Designing a minibinder against a bis(5'-nucleosyl)-tetraphosphatase

The surface covered by this binder was made largely of loops, flanked by strands and the start of a helix, and it mixed tyrosines, prolines and a leucine with several positively charged lysines. It belonged to the asymmetrical bis(5'-nucleosyl)-tetraphosphatase from Chloroflexota.

Target sequence: MKKILKKACGAVIFRRENNQILYLTVLYKSGLDYWGLVKGHVESGETEHETAKREIAEEVGLTNLTFYDGFRIEGKYNPTPNIKKLVVFFLAEAHTAKITLQLSEQVDYRWLPFEDMMKQLKYKQNRKFVRKADAFLKE

Starting binder, 94 residues: QSFLDDPEARRLLKQAQEENIKGNEDALEVYMMAIEAQADKLYGREFEPEYEGEETKNGKVLIIRLKSEDGKIEIEIFLYESGKVEAIEKVSDN

Structure prediction before any mutation:
Amino acid sequence: MKKILKKACGAVIFRRENNQILYLTVLYKSGLDYWGLVKGHVESGETEHETAKREIAEEVGLTNLTFYDGFRIEGKYNPTPNIKKLVVFFLAEAHTAKITLQLSEQVDYRWLPFEDMMKQLKYKQNRKFVRKADAFLKE
Amino acid sequence: QSFLDDPEARRLLKQAQEENIKGNEDALEVYMMAIEAQADKLYGREFEPEYEGEETKNGKVLIIRLKSEDGKIEIEIFLYESGKVEAIEKVSDN
Repeated sequence: MKKILKKACGAVIFRRENNQILYLTVLYKSGLDYWGLVKGHVESGETEHETAKREIAEEVGLTNLTFYDGFRIEGKYNPTPNIKKLVVFFLAEAHTAKITLQLSEQVDYRWLPFEDMMKQLKYKQNRKFVRKADAFLKE
Repeated sequence: QSFLDDPEARRLLKQAQEENIKGNEDALEVYMMAIEAQADKLYGREFEPEYEGEETKNGKVLIIRLKSEDGKIEIEIFLYESGKVEAIEKVSDN
């Protein structure tokens, strides 16, 4: 059976407020709504960073971002029997709290400190990515 | 005693097979993540999933294999197009 390879890129997005790190999570609209991270599929001719920047701008309206060199994490998994997926996450600092959602895909957002992110993110893959980002920022 | 005894697990499995039959891969992915999360909750440990689809003379079969990271539990679930669900659960006390 042939499996379809899909690649998505995004970022763990954070901002600083009063000596506190706050992470962005979005509520995705689906048959089963879930809180997740910003990412999207690579389009023809895009680099990983270009994909991440485009998806962040489209989904949450953030364009003024500082990407942190030395942070690139990936996950490989089979989300369905027919799909093998590679996801790449960068680490990006936002310089505003203002979010403009792409309402065709997201219905809400939150800026949360690390501990609340661990409670909010139901799926362990997303918690793992944020945990690695938080460890990187606190080194 | 088993994963299929849990009503929420049964609901998630039914929804996953419905989306698989429809070919809705995005929705299927979300239900697969929810099934994994439910197993983690019920057994108090983390599972790693492996998924297969088979085409048989009697329709599509969705196969979900959940292996705990501690190696002590393996759950193999078969979801038939008819709506039938079967599971094999292996528990090690090692």

The binder laid its second helix across this surface, reaching the target's Leu32, the stretch from Tyr77 to Lys85, and the pair Tyr123 and Lys124. Two binder strands added further contacts. Every structure and effect on binding here was a prediction, presumably a reasonable guess, and none was measured. Each mutant was made from the running best and compared with it, beginning with the starting design.

1. Y31H replaced a tyrosine in the binder's second helix that lay against the target's Leu32 and hydrogen-bonded to the backbone of its Gly31. The calculation showed no clear preference, so the starting design remained the running best. The histidine lost the hydrogen bond but touched both target residues, which suggested that a ring resting on this loop was enough.

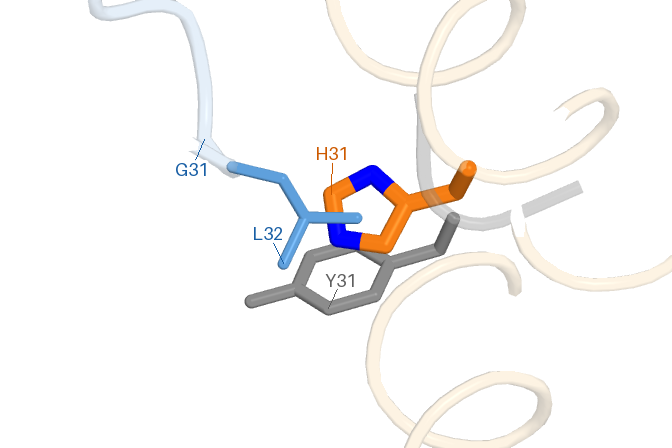
Y31H is shown beside the target's Gly31 and Leu32, with the old side chain gray, the new one orange and the target's residues blue. The close-ups each come from a single predicted structure, whose polar contacts are dashed; the discussion ignores those that don't recur across predictions.

2. E29K reversed the charge of a second-helix glutamate that touched the target's Tyr77 and Pro79, hydrogen-bonded to that tyrosine and formed a salt bridge with the target's Lys85. The mutant was strongly disfavored by the calculation. It could not be placed reliably on the target, and a likely cause was repulsion between the new lysine and Lys85.

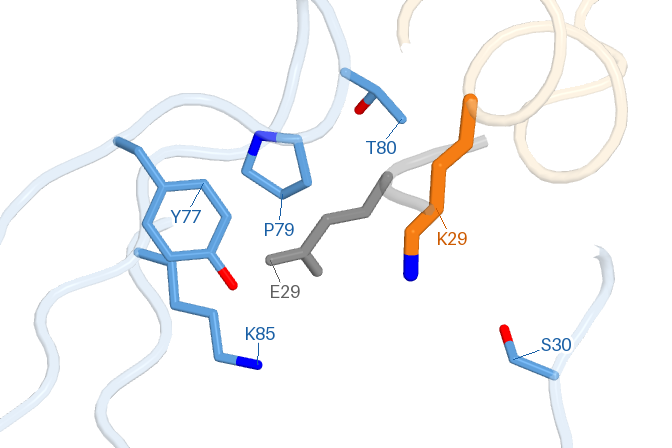
E29K is shown with the target's Tyr77, Pro79 and Lys85.

3. E29Q put a neutral amide of similar shape in place of the same glutamate, the partner of the target's Tyr77, Pro79 and Lys85. Predicted stability was about the same. The glutamine stayed against Tyr77 and hydrogen-bonded to Lys85, while the binder's Asp26 gained a salt bridge to that lysine and several other contacts shifted. A negative charge at position 29 thus seemed dispensable, perhaps because a neighbor could supply one.

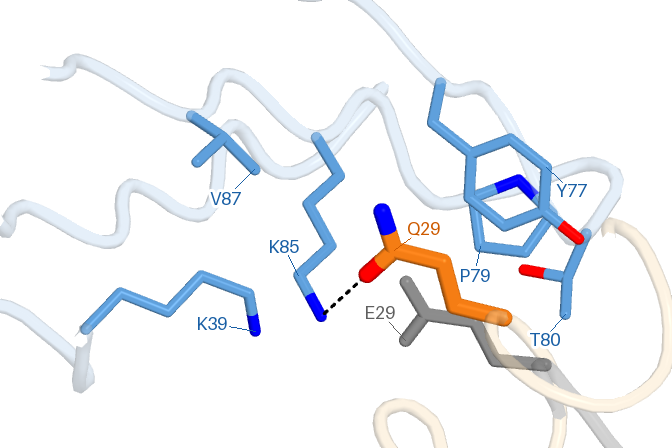
E29Q appears among the target's Lys39, Tyr77, Pro79 and Lys85.

4. A34V enlarged a second-helix alanine whose methyl group rested on the target's Tyr123. This replacement was predicted to destabilize the complex, and no dependable bound arrangement emerged. The branched valine probably needed more room than the tyrosine allowed, and valine is also less suited to a helix than alanine.

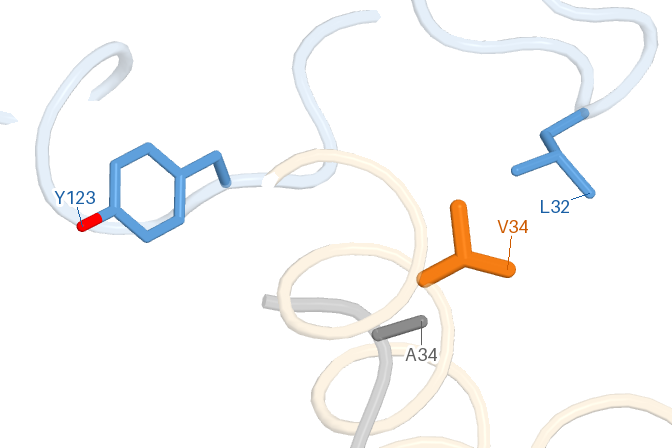
A34V is drawn with the target's Leu32 and Tyr123.

5. A34M exchanged the same alanine on the target's Tyr123 for a long, flexible side chain. The calculation disfavored it, and the binder's placement was again uncertain. Since methionine is unbranched and comfortable in helices, size looked like the problem it shared with valine.

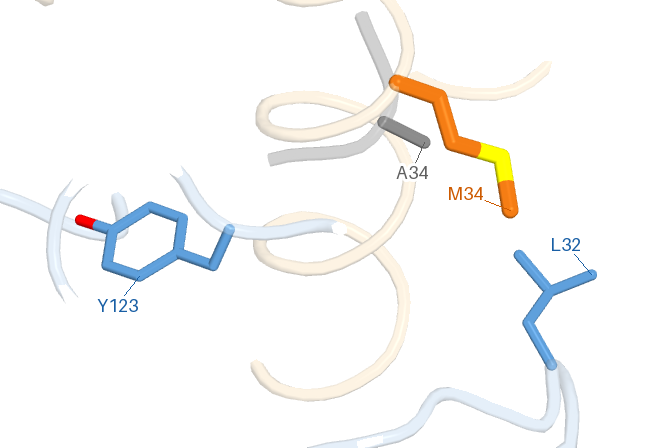
A34M is drawn with the target's Leu32 and Tyr123.

6. E52N shortened and neutralized a glutamate in the binder's first strand that only grazed the target's Pro81. The mutant was neither favored nor disfavored by the calculation. The asparagine brushed the target's Lys3 and Pro81, contacts that were probably too slight to matter.

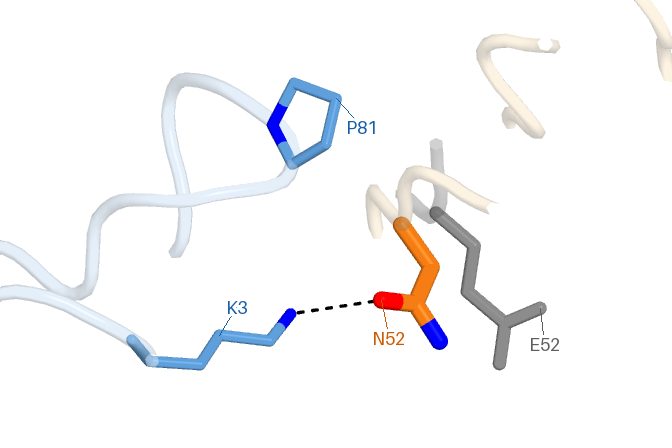
E52N appears near the target's Lys3 and Pro81.

7. L12Q placed a polar side chain in the binder's first helix, where leucine had made marginal contact with the target's Leu32. The complex was predicted to be destabilized. The glutamine had no persistent contact with the target, but so small a loss hardly explained the result. The leucine may instead have supported the binder's own fold.

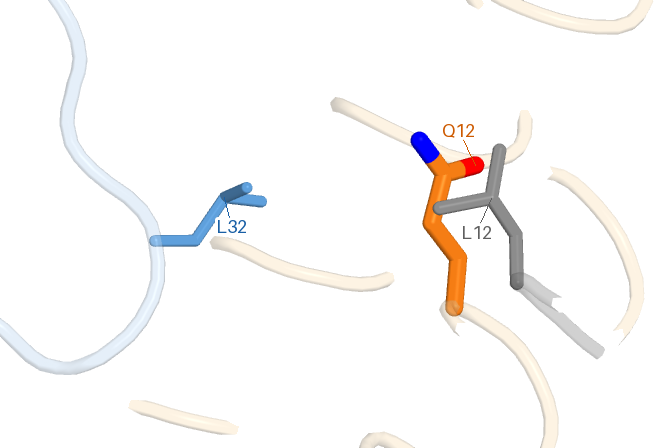
L12Q is shown with the target's Leu32.

8. E36W brought a large aromatic ring to the second helix, replacing a glutamate that lay along the target's Lys124 and formed a salt bridge with it. Predicted stability hardly changed, and the replacement was not kept. The tryptophan leaned on the target's Tyr123 instead. Among other shifts, the binder's Ala37 left Tyr123 and its Asp40 lost a salt bridge to Lys124, while its Glu46 gained one to the target's Arg127. The gains apparently offset the losses.

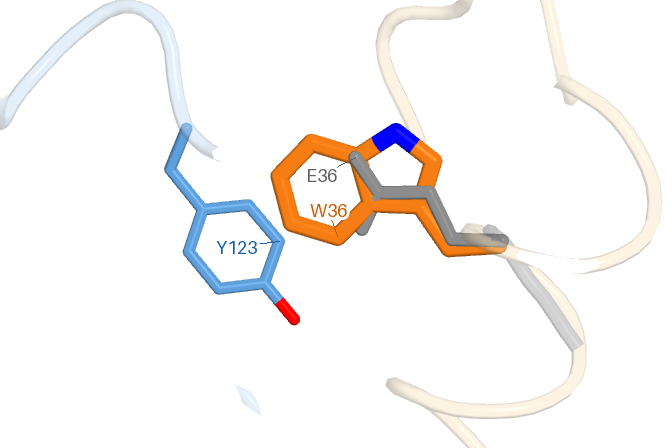
E36W is shown beside the target's Tyr123, with the old binder superimposed on the new pose.

9. E36K put a positive charge in place of that same glutamate, the partner of the target's Lys124. This mutant was disfavored by the calculation, which found no trustworthy way to seat it. Tryptophan had shown that the salt bridge could be traded away, so lysine probably suffered from facing a like charge while offering no ring in compensation.

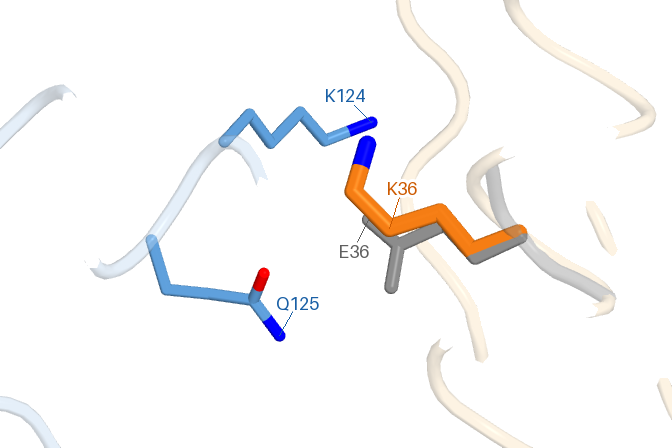
E36K is drawn with the target's Lys124 and Gln125.

10. E25I made a second-helix position hydrophobic where glutamate had touched the target's Thr80 and Ile83. The calculation rated it about level with the running best. The isoleucine met the target's Pro79 and Ile83, and the binder's Asp26 gained polar contacts with the target's His41 and Lys85. However, the binder's Leu28 and Leu62 came away from the target's Thr80 and Pro81, so the contacts seemed merely redistributed.

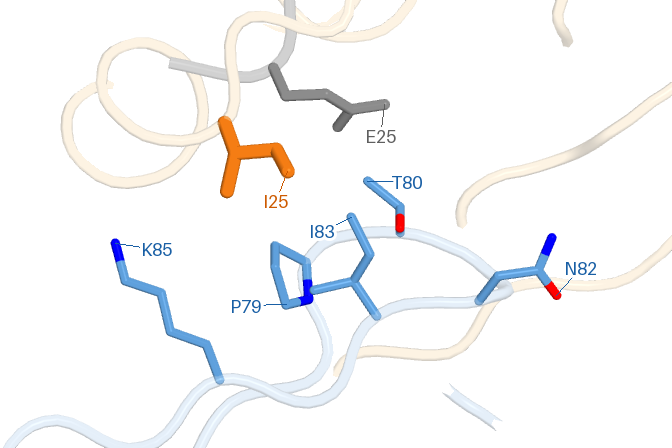
E25I appears with the target's Pro79, Thr80 and Ile83.

11. G53P substituted rigid proline for a flexible first-strand glycine that lightly brushed the target's Met1 and Pro81. No appreciable change in stability was predicted. The proline made no lasting contact with the target, and additions elsewhere, including a salt bridge from the binder's Glu46 to the target's Lys128, apparently brought no net benefit.

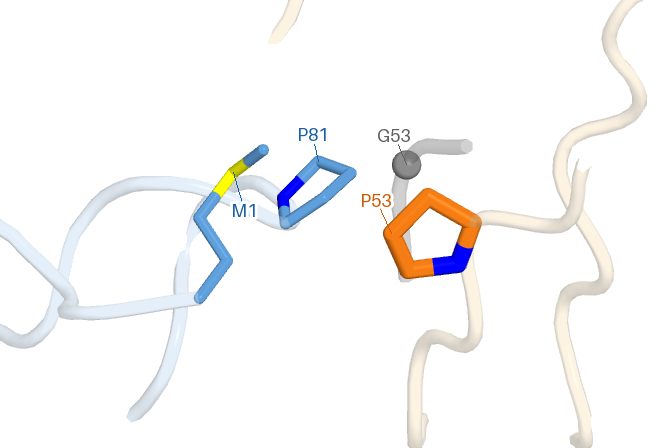
G53P is shown near the target's Met1 and Pro81.

12. E52K reversed the charge of the first-strand glutamate that skimmed the target's Pro81. The calculation was indifferent to it. The lysine likewise only just reached Pro81. Unlike positions 29 and 36, this one had no salt bridge to a target lysine, which probably explained its tolerance of negative, neutral and positive side chains.

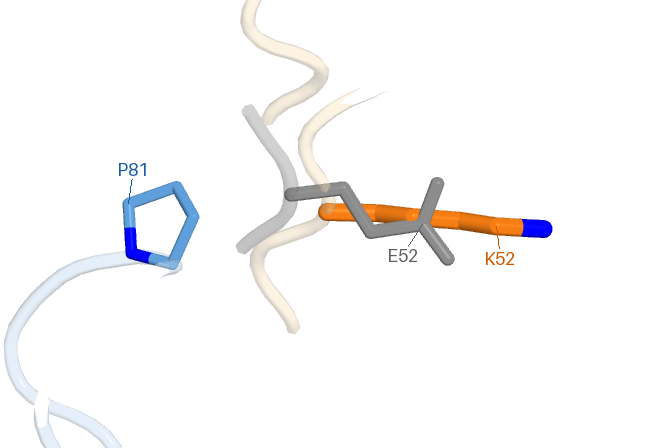
E52K is drawn beside the target's Pro81.

13. A37G removed the methyl group with which a second-helix alanine touched the target's Tyr123. The replacement was predicted to destabilize the complex. Glycine kept no consistent contact with the target, and its flexibility may also have weakened the helix.

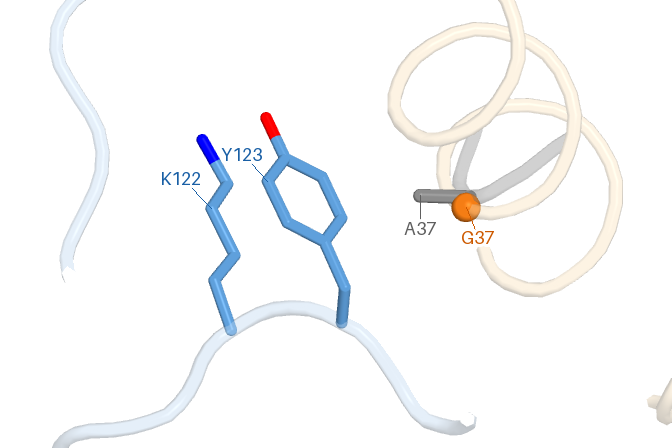
A37G appears with the target's Lys122 and Tyr123.

14. L62T put a smaller, more polar residue in the binder's second strand, where leucine had rested on the target's Pro81. Computed stability was essentially unchanged, leaving the starting design as the running best. Threonine, which suits strands, still reached Pro81, so this contact did not seem to require leucine's full bulk.

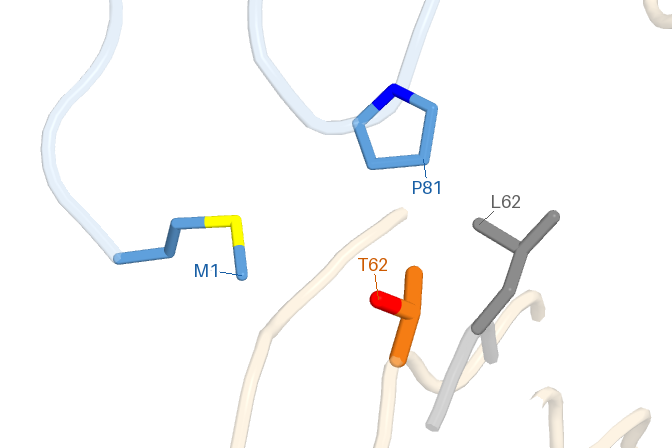
L62T is shown with the target's Met1 and Pro81.

15. L28H introduced a polar ring in place of a second-helix leucine that touched the target's Thr80. The calculation favored this mutant, and it became the running best. The histidine lay against the target's Pro79 and hydrogen-bonded to its Tyr77. The binder's Glu29 gave up its own hydrogen bond to Tyr77 and gained a salt bridge with the target's Lys39, while the binder's Glu25 lost contact with the target's Ile83. By taking over the tyrosine, histidine may have freed Glu29 to pair with another lysine.

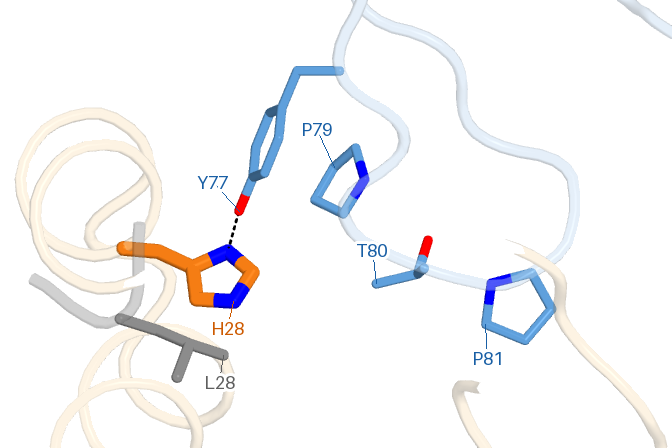
L28H is drawn with the target's Tyr77, Pro79, Thr80 and Pro81.

16. A34L, made in the design carrying L28H, placed a bulky hydrophobic residue where alanine met the target's Tyr123. It was predicted to destabilize the complex greatly, and no convincing bound structure was obtained. Leucine favors helices, so this result, together with those for valine and methionine, pointed to a lack of space.

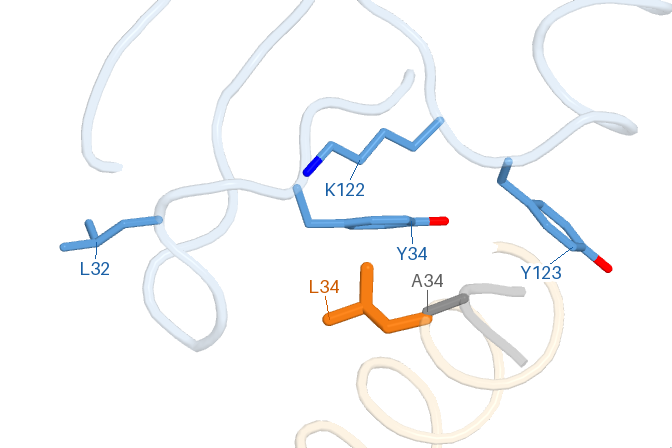
A34L appears among the target's Leu32, Tyr34, Lys122 and Tyr123.

17. Y31R exchanged the second-helix tyrosine, which in the running best lay on the target's Leu32, for a long, positively charged side chain. The calculation strongly disfavored it. The arginine still touched Leu32 and added a hydrogen bond to the backbone of the target's Ser30, so the contacts did not explain the result. Given that histidine had been tolerated, the loss of a ring or the added charge near a lysine-rich surface may have been responsible.

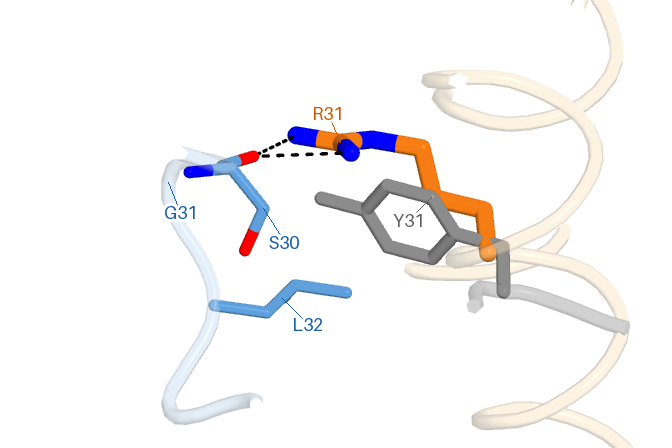
Y31R is shown beside the target's Ser30, Gly31 and Leu32.

18. K60L replaced a second-strand lysine that had no regular partner on the target. This replacement was predicted to stabilize the complex and was carried forward with L28H. The leucine settled against the target's Met1 and Pro81, and the binder's nearby Leu62 gained contact with the target's Asn78. A nonpolar side chain probably suited the methionine and proline better, and removing a positive charge may also have helped.

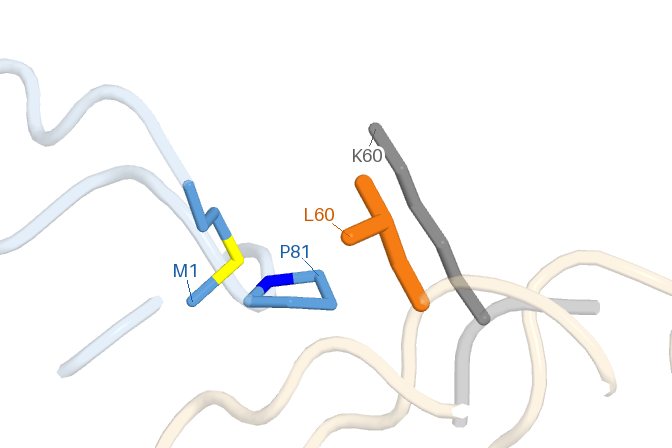
K60L is drawn with the target's Met1 and Pro81.

The best design overall was L28H+K60L, which the calculation strongly favored over the starting design.

Final binder: QSFLDDPEARRLLKQAQEENIKGNEDAHEVYMMAIEAQADKLYGREFEPEYEGEETKNGLVLIIRLKSEDGKIEIEIFLYESGKVEAIEKVSDN

Its interface was predicted with confidence. The binder's His28 still lay on the target's Pro79, but its hydrogen bond to the target's Tyr77 was no longer seen, so that bond was a doubtful explanation for the histidine's benefit. The salt bridges from the binder's Glu29 to the target's Lys39 and Lys85 persisted.

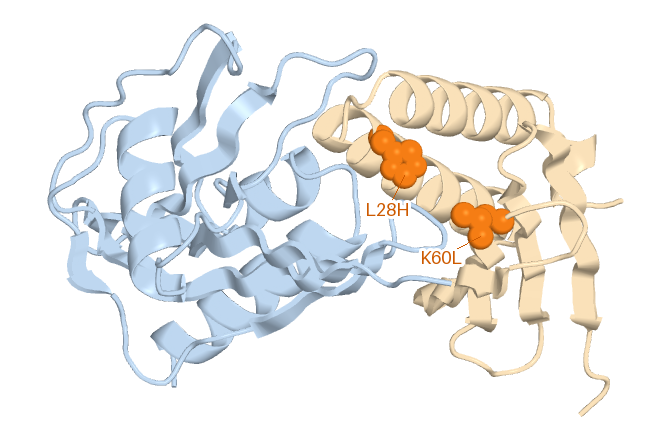
The whole final complex is shown with the target pale blue, the binder pale orange and the side chains of L28H+K60L as orange spheres.

The predictions favored a binder whose second helix carried the interface and met the target's lysines with acidic side chains: Glu29 facing Lys39 and Lys85, and Glu36 and Asp40 facing Lys124. Glutamine at 29 or tryptophan at 36 was tolerated, each with new contacts, but neither was an improvement. Against the target's Tyr123, alanine was preferred at binder positions 34 and 37. A ring, either tyrosine or histidine, suited position 31 on the target's Leu32.

The predicted gains came beside the target's loop containing Pro79 and Pro81, from histidine at binder position 28 and leucine at 60, whereas the replacements tried at 25, 52, 53 and 62 made little difference. The calculation argued against a positive charge at binder position 29, 31 or 36, a side chain larger than alanine at 34, glycine at 37, and polar glutamine in place of the binder's Leu12.